Single changes in a nanobody against a PIN domain protein

The target was a predicted nucleic acid-binding protein from Eubacteriales, containing a PIN domain: MIICNSGPLITLSKIGYLHLLPAIFGRIFIPEAVYNEVVENGAGLPGAEEVRNADFIRVLKVENQLAVNILLGHLDLGETEVIVLAKEKNAKAVLLDDRKARTYARGADIEVFGTMFVLYSGLRRGLIKDSYEELLTKLHRAGMRIADHIVARLYEQ

The starting nanobody, numbered sequentially along its chain, was: QVQLQESGGGLVQAGGSLRLSCAGSGRTLSTYFLAWFRQAPGKEREFVSSISARGDVTVYRDSVKGRFTIARDNAANAVYLQMNSLKPEDTAVYYCAAYSVLSGQPYWGQGTQVTVSS

The predicted pose of the binder on its target:
């Protein structure tokens, strides 16, 4: 079981690679807060229709609302629900990009993946045909704040 | 298992101050996020304040910000809520809570009554 935050869903949707998620992980799980952020509150924006219609995405409700309320403000609501849901379900991993959220997840003994891991795995599996320059352009247009040399490293191996 | 026991509640005039304490037993709280919640009669339990395990980040409900201060003392295995400039709207049972991100296990205290008179 892998639980995904909104950032990776939005970015992968914007660059046309949301389909990498089922290819790498199979079924993906998201908490209600992430669904609401991407689909409901993000209606008409990139990712909303893709996530709404994705048959590989399952939405789960977080039961431990005490934990959510304690962590909220230390992390945002989506990140909080990702981590709390992962502990509730004994999930093996989470998909998170924010540095603080990743630190909390690792401290909770949860394996952490990010969007760059998904892209690396897609390239290694031959699922990404874009060149370095094409992928970098897509990521910049998607608003992903990542150093050019980190994107270049995906193509070195 | 963690047990939490609140103390320091009571009756105070509007504009007054109280300091709530919450003592932990059974296990050290040093790795826990600690929080205060409150529940007024006929209302839902609501978040008041929380503090990170390391004590470096605090969060407050907007209506208490600037009036209430959360602090922890890991040597005493305790968390505190200093409540200043109290208002009748602050009248509630105040609950201490703890959550470990590592274990995923939350704990509640029994509560302490705070009553603020006009």
């Amino acid at each position: 079981m892998i639980i995904c935050n909104s950032g990776p869903l939005i970015t992968l949707s914007k660059i046309g690679y949301l389909h990498l998620l089922p290819a790498i992980f199979g079924r993906i799980f998201i908490p209600e807060a992430v669904y609401n952020e991407v689909v409901e509150n993000g209606a008409g924006l990139p990712g909303a229709e893709e996530v709404r219609n994705a048959d590989f995405i399952r939405v789960l409700k977080v039961e431990n609302q005490l934990a959510v309320n304690i962590l909220l403000g230390h992390l945002d609501l989506g990140e909080t629900e990702v981590i709390v849901l992962a502990k509730e379900k004994n999930a093996k991993a989470v998909l998170l990009d924010d540095r603080k959220a990743r630190t909390y997840a690792r401290g909770a003994d949860i394996e952490v993946f990010g969007t760059m891991f998904v892209l690396y795995s897609g390239l290694r599996r031959g699922l990404i045909k874009d060149s370095y320059e094409e992928l970098l352009t897509k990521l910049h247009r998607a608003g992903m704040r990542i150093a050019d040399h980190i994107v270049a490293r995906l193509y070195e191996q | 298992q963690v047990q939490l026991q609140e103390s320091g509640g009571g009756l105070v005039q509007a504009g007054g101050s109280l300091r709530l304490s919450c003592a932990g037993s059974g296990r050290t709280l040093s790795t826990y996020f600690l929080a205060w919640f409150r529940q007024a009669p006929g209302k839902e339990r609501e978040f008041v304040s929380s503090i990170s395990a390391r004590g470096d980040v605090t969060v407050y409900r907007d209506s208490v910000k600037g009036r209430f201060t959360i602090a922890r003392d890991n040597a005493a295995n305790a968390v505190y809520l200093q409540m200043n400039s109290l208002k009748p709207e602050d009248t509630a049972v105040y609950y201490c809570a703890a959550y470990s991100v590592l274990s995923g296990q939350p704990y509640w205290g029994q509560g302490t009554q705070v009553t603020v008179s006009s």

All structures and binding effects described here were predicted by computer, not measured in a laboratory.

The first variant, G104->Q in the nanobody's CDR3, seemed to leave predicted affinity where it was. Glycine had only grazed the target's N64 and K87. Glutamine lay against K87 and hydrogen-bonded to that residue's backbone and to N90, while its own backbone bonded to N64. The binder's P106 also shifted from target L66 to I70. The new bonds may have done little more than replace bonds to water, and the starting design remained the current lead.

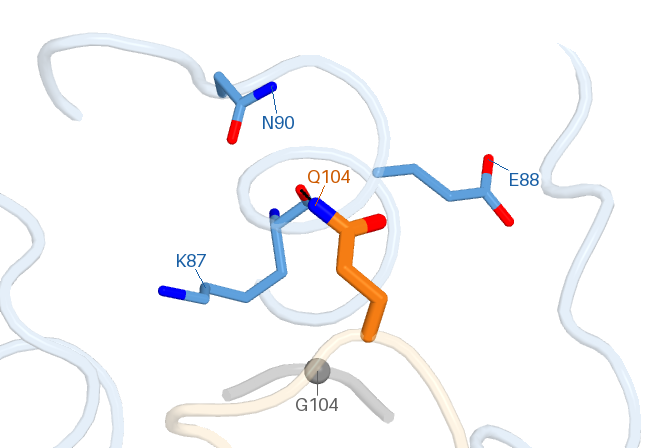
G104->Q near target K87, E88 and N90, with the old side chain in gray, the new one in orange and the target's residues in blue. Each close-up shows one of several predicted models, with close polar atoms joined by dashes; the description keeps to bonds found in a majority of the models.

If P106->Q was introduced into CDR3, binding was expected to stay about the same. Proline had rested on the target's L66, and glutamine kept that contact while adding a hydrogen bond to N64. Again an extra polar contact brought no clear benefit, and proline stayed.

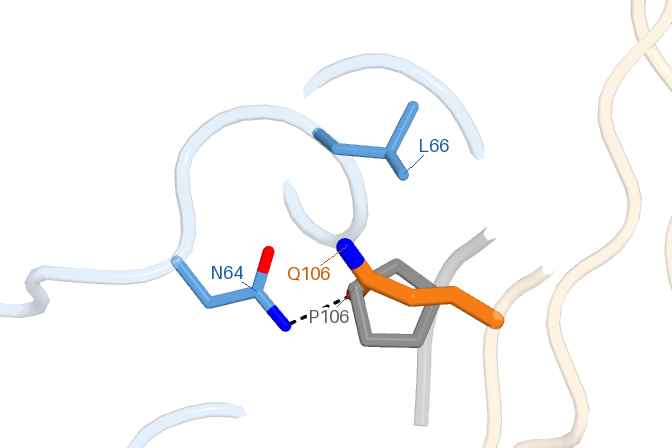
P106->Q with target N64 and L66.

The V101->L variant, also in CDR3, was a better predicted binder than the current lead. Valine had touched the target's L71 and A108. Leucine, one carbon longer, held both and reached the ring of target Y104 as well, probably filling this hydrophobic patch more completely. The change was carried forward.

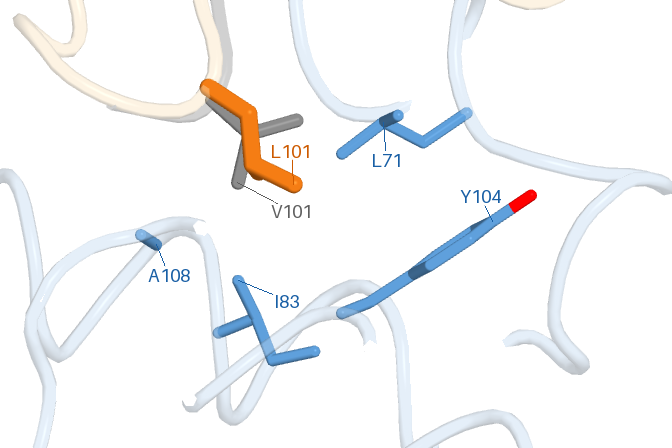
V101->L among target L71, I83, Y104 and A108.

Following F33->V in CDR1, the nanobody was predicted to bind less tightly. The phenylalanine ring had spanned the target's I70, L71, H74 and Y104, whereas valine reached only I70 and H74. The binder's S50 also lost its hydrogen bond to the backbone of I70. Hydrophobic character alone was apparently not enough without the breadth of the ring, so F33 was retained.

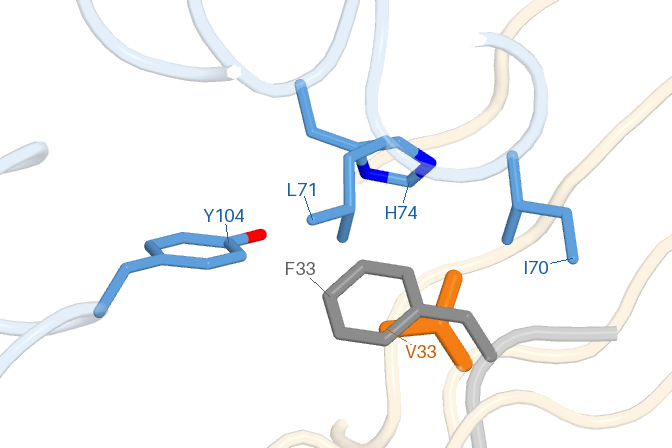
F33->V facing target I70, L71, H74 and Y104.

It appeared that L101->N left computed affinity far lower. Asparagine still met the target's Y104 and A108 and picked up G107, but it lost L71. Since it is close to leucine in size, the likely trouble was a polar amide sitting where nonpolar packing had been. The current lead kept its leucine.

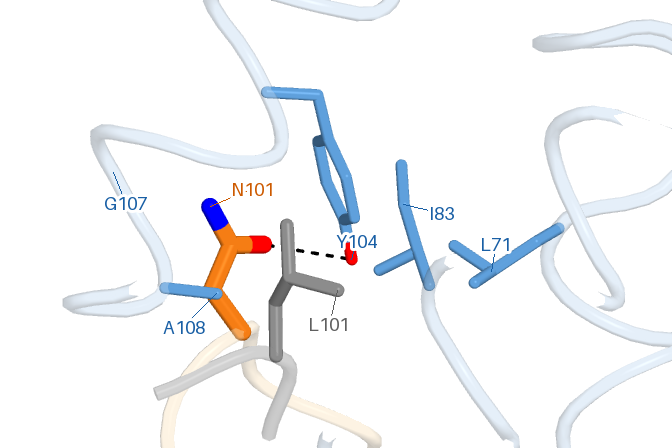
L101->N alongside target L71, I83, Y104, G107 and A108.

With A35->T introduced into CDR1, predicted binding weakened. Alanine had made only glancing contact with the target's I70, and threonine pressed against it. Elsewhere in the binder, A97 gained contact with I70 and S50 with H74, but F33 came away from I70. The branched, partly polar side chain may have crowded a spot that the ring used better, and it was not adopted.

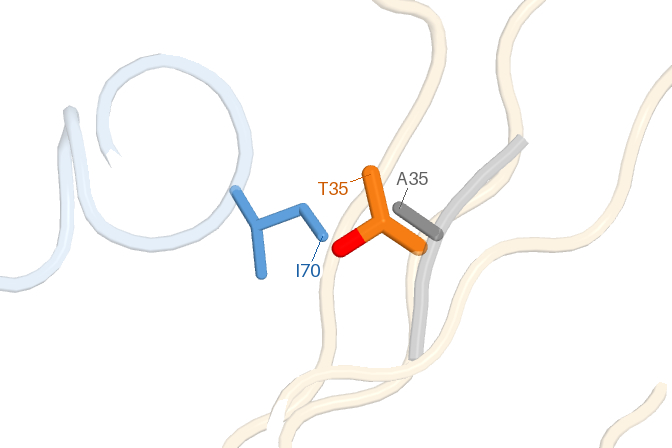
A35->T beside target I70.

The F33->N variant was modelled as a far worse binder than the current lead. Asparagine touched only the target's I70, giving up the ring's contacts with L71, H74 and Y104. The hold on H74 loosened further as the binder's S50 lost its hydrogen bond to it and V59 lost its packing. Being both small and polar probably explained why asparagine fared worse than valine. F33 stayed.

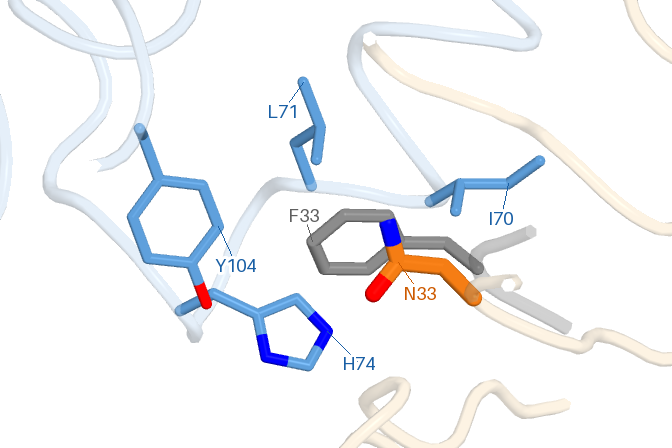
F33->N with target I70, L71, H74 and Y104.

After V57->S in CDR2, the nanobody was expected to bind more tightly. Valine had simply leaned on the target's H74, while serine hydrogen-bonded to both H74 and K100, and the binder's S50 settled against I70. A small hydroxyl group plausibly suited these polar neighbors better than valine's methyl groups. This variant became the current lead, carrying L101 and S57.

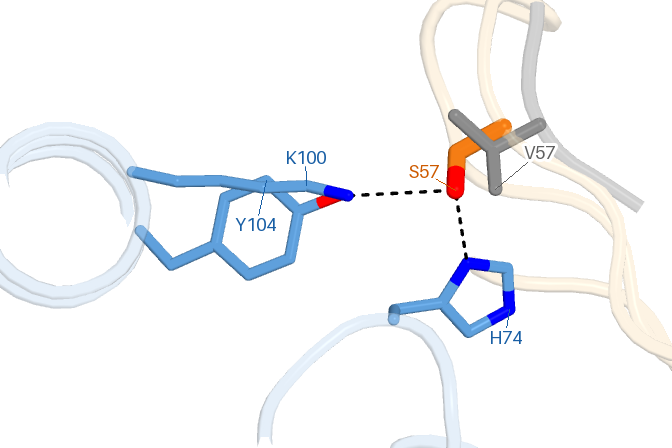
V57->S near target H74, K100 and Y104.

G104->W seemed to lower predicted affinity. Where the binder's glycine had scarcely met the target, tryptophan lay across A67, I83, V84 and K87, and the binder's Y99 gained a hydrogen bond to N64. However, A35 and S50 both lost contact with target I70, and L101 lost target Y104. Accommodating the large indole seemingly disturbed packing that mattered more, so glycine was kept.

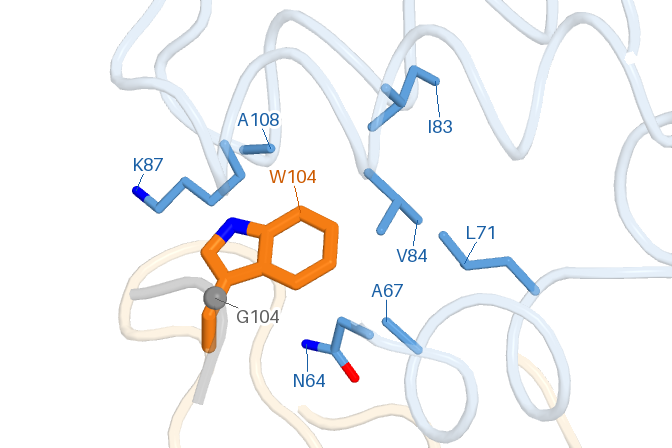
G104->W amid target N64, A67, L71, I83, V84, K87 and A108.

When S52->N was introduced into CDR2, computed binding stayed about the same. Serine had been just within reach of the target's H74 and Y104, and asparagine formed a hydrogen bond to Y104. That bond presumably gained about as much as it cost to strip water from the two groups. The current lead was unchanged.

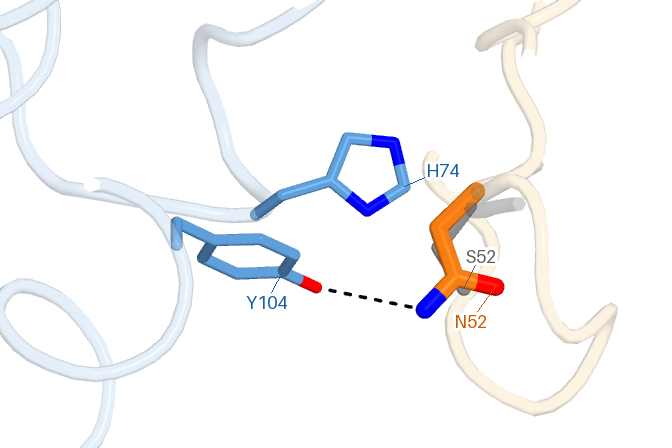
S52->N next to target H74 and Y104.

Against this target, the L101->Y variant was a much poorer predicted binder than the current lead. Like asparagine, tyrosine touched the target's Y104, G107 and A108 but missed L71. Both valine and leucine had reached L71, which suggested that the site needed a compact aliphatic side chain able to point toward it. Leucine remained.

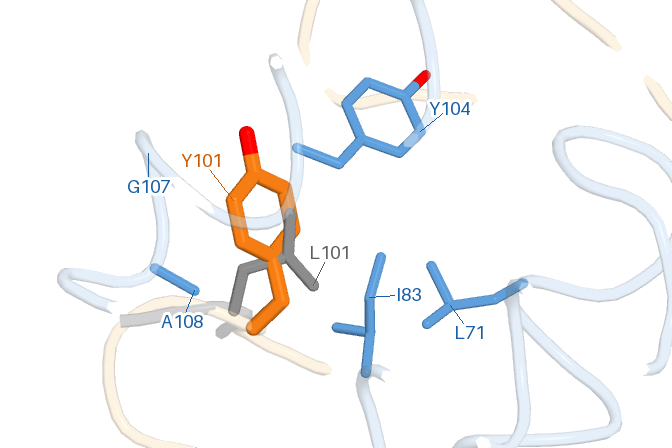
L101->Y among target L71, I83, Y104, G107 and A108.

Following Y99->N in CDR3, the nanobody was predicted to bind far less tightly. Tyrosine had covered the target's A67, I70 and L71, and asparagine retained only A67. The binder's L101 also lost target Y104, although L102 gained A108. A short amide probably could not replace the ring's cover over this hydrophobic stretch of helix, and Y99 was kept.

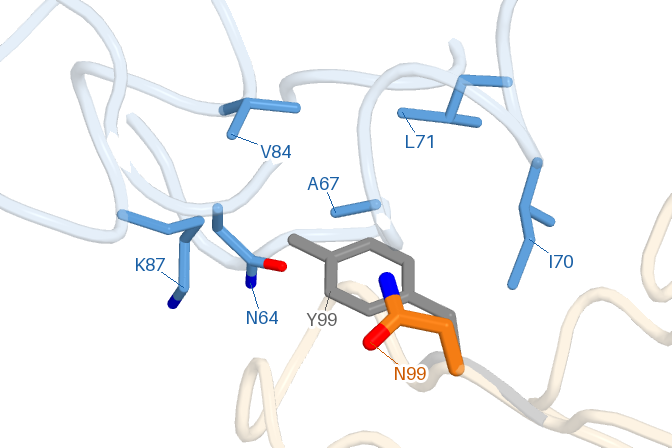
Y99->N with target N64, A67, I70, L71, V84 and K87.

A98->M, in CDR3, appeared to leave modelled affinity unchanged. Methionine only brushed the target's I70, just as alanine had, and the binder's S50 lost its packing against that residue. The longer side chain found no new target surface, suggesting that this position contributed little directly. Alanine stayed.

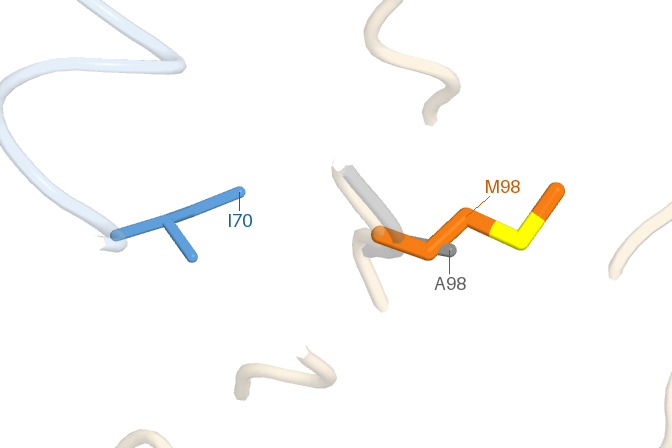
A98->M near target I70.

If P106->I was introduced, binding was predicted to improve. Proline had touched only the target's L66, but isoleucine extended to A67 and I70 as well. Glutamine at this position had added a hydrogen bond to no effect, so the gain most likely came from burying more of the helix's nonpolar face. I106 joined L101 and S57 in the current lead.

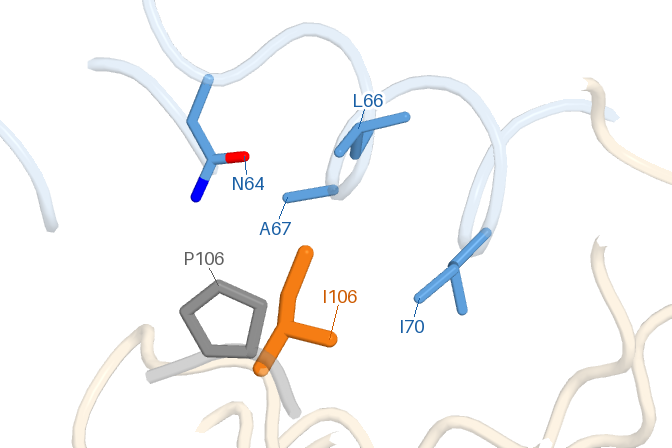
P106->I with target N64, L66, A67 and I70.

The F33->R variant was expected to be a worse binder than the current lead. Arginine kept contact with the target's Y104 but let go of I70, L71 and H74. As with valine and asparagine, L71 was lost, and a long, charged side chain seemed a poor substitute for a flat hydrophobic ring. Phenylalanine was retained.

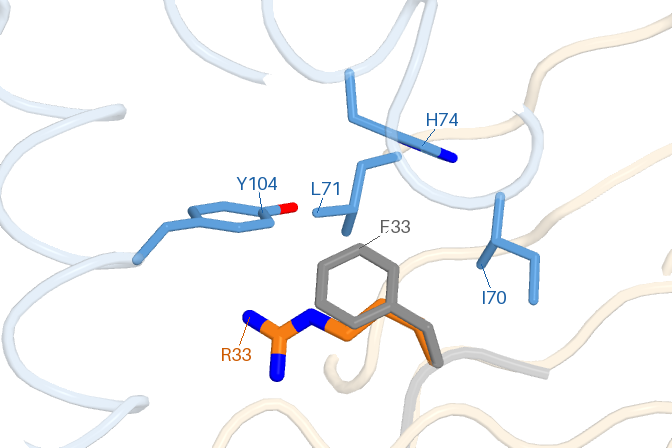
F33->R facing target I70, L71, H74 and Y104.

After S52->T, predicted binding was as tight as that of the current lead. Threonine, with its extra methyl group, rested on the target's H74, which serine had only skimmed. Together with the asparagine result, this suggested a position tolerant of small polar residues, with little to gain from either contact. Serine was left in place.

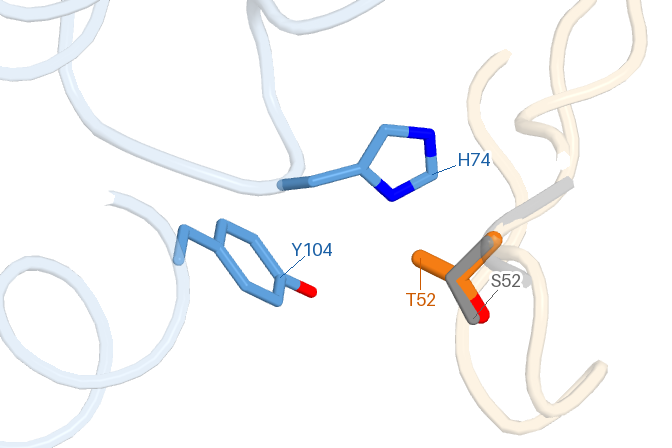
S52->T beside target H74 and Y104.

A35->D seemed to leave computed affinity far lower. Aspartate touched the target's I70, as alanine did in the current lead. The binder's S50 traded packing on I70 for H74, and S57 picked up a hydrogen bond to K100, a contact that came and went between models. These shifts hardly explained so large a loss. More likely, burying a carboxylate against isoleucine was costly, even more so than threonine's hydroxyl had been. Alanine was kept.

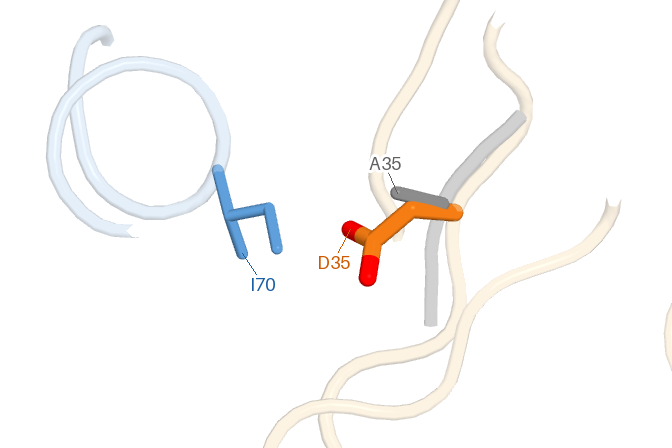
A35->D against target I70.

The best design overall combined V57->S, V101->L and P106->I. It was predicted to bind far better than the starting nanobody, and its interface was modelled with confidence.

Its sequence was: QVQLQESGGGLVQAGGSLRLSCAGSGRTLSTYFLAWFRQAPGKEREFVSSISARGDSTVYRDSVKGRFTIARDNAANAVYLQMNSLKPEDTAVYYCAAYSLLSGQIYWGQGTQVTVSS

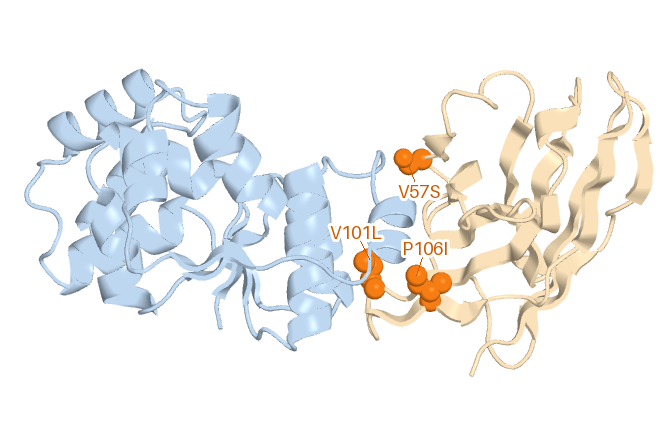
The final complex, with the target in pale blue, the nanobody in pale orange and the side chains that differ from the start as orange spheres.

The predictions favored a binder that closely covered the target's hydrophobic helix face at L66, A67, I70 and L71, along with the neighboring Y104 and A108. On the nanobody, that meant aromatic rings at F33 and Y99, leucine at 101 reaching both L71 and Y104, isoleucine at 106, and a small, nonpolar alanine at 35 next to I70. Framework residues F37, F47 and W108 added packing around target L66 and N69, and the backbone of L102 bonded to target K87, though none of these was varied. Polar side chains were favored around the target's H74, where the binder's S50 and S57 made hydrogen bonds and V59 packed alongside.

The predictions disfavored the polar or charged replacements tried at binder positions 33, 35, 99 and 101, a smaller side chain at 33, and bulky rings at 101 or 104. Every variant that gave up a contact with target L71 fared worse. Extra hydrogen bonds from positions 52, 104 and 106 made little difference, as did a longer side chain at 98, and added packing was best placed where it left the existing hold on I70 and L71 intact.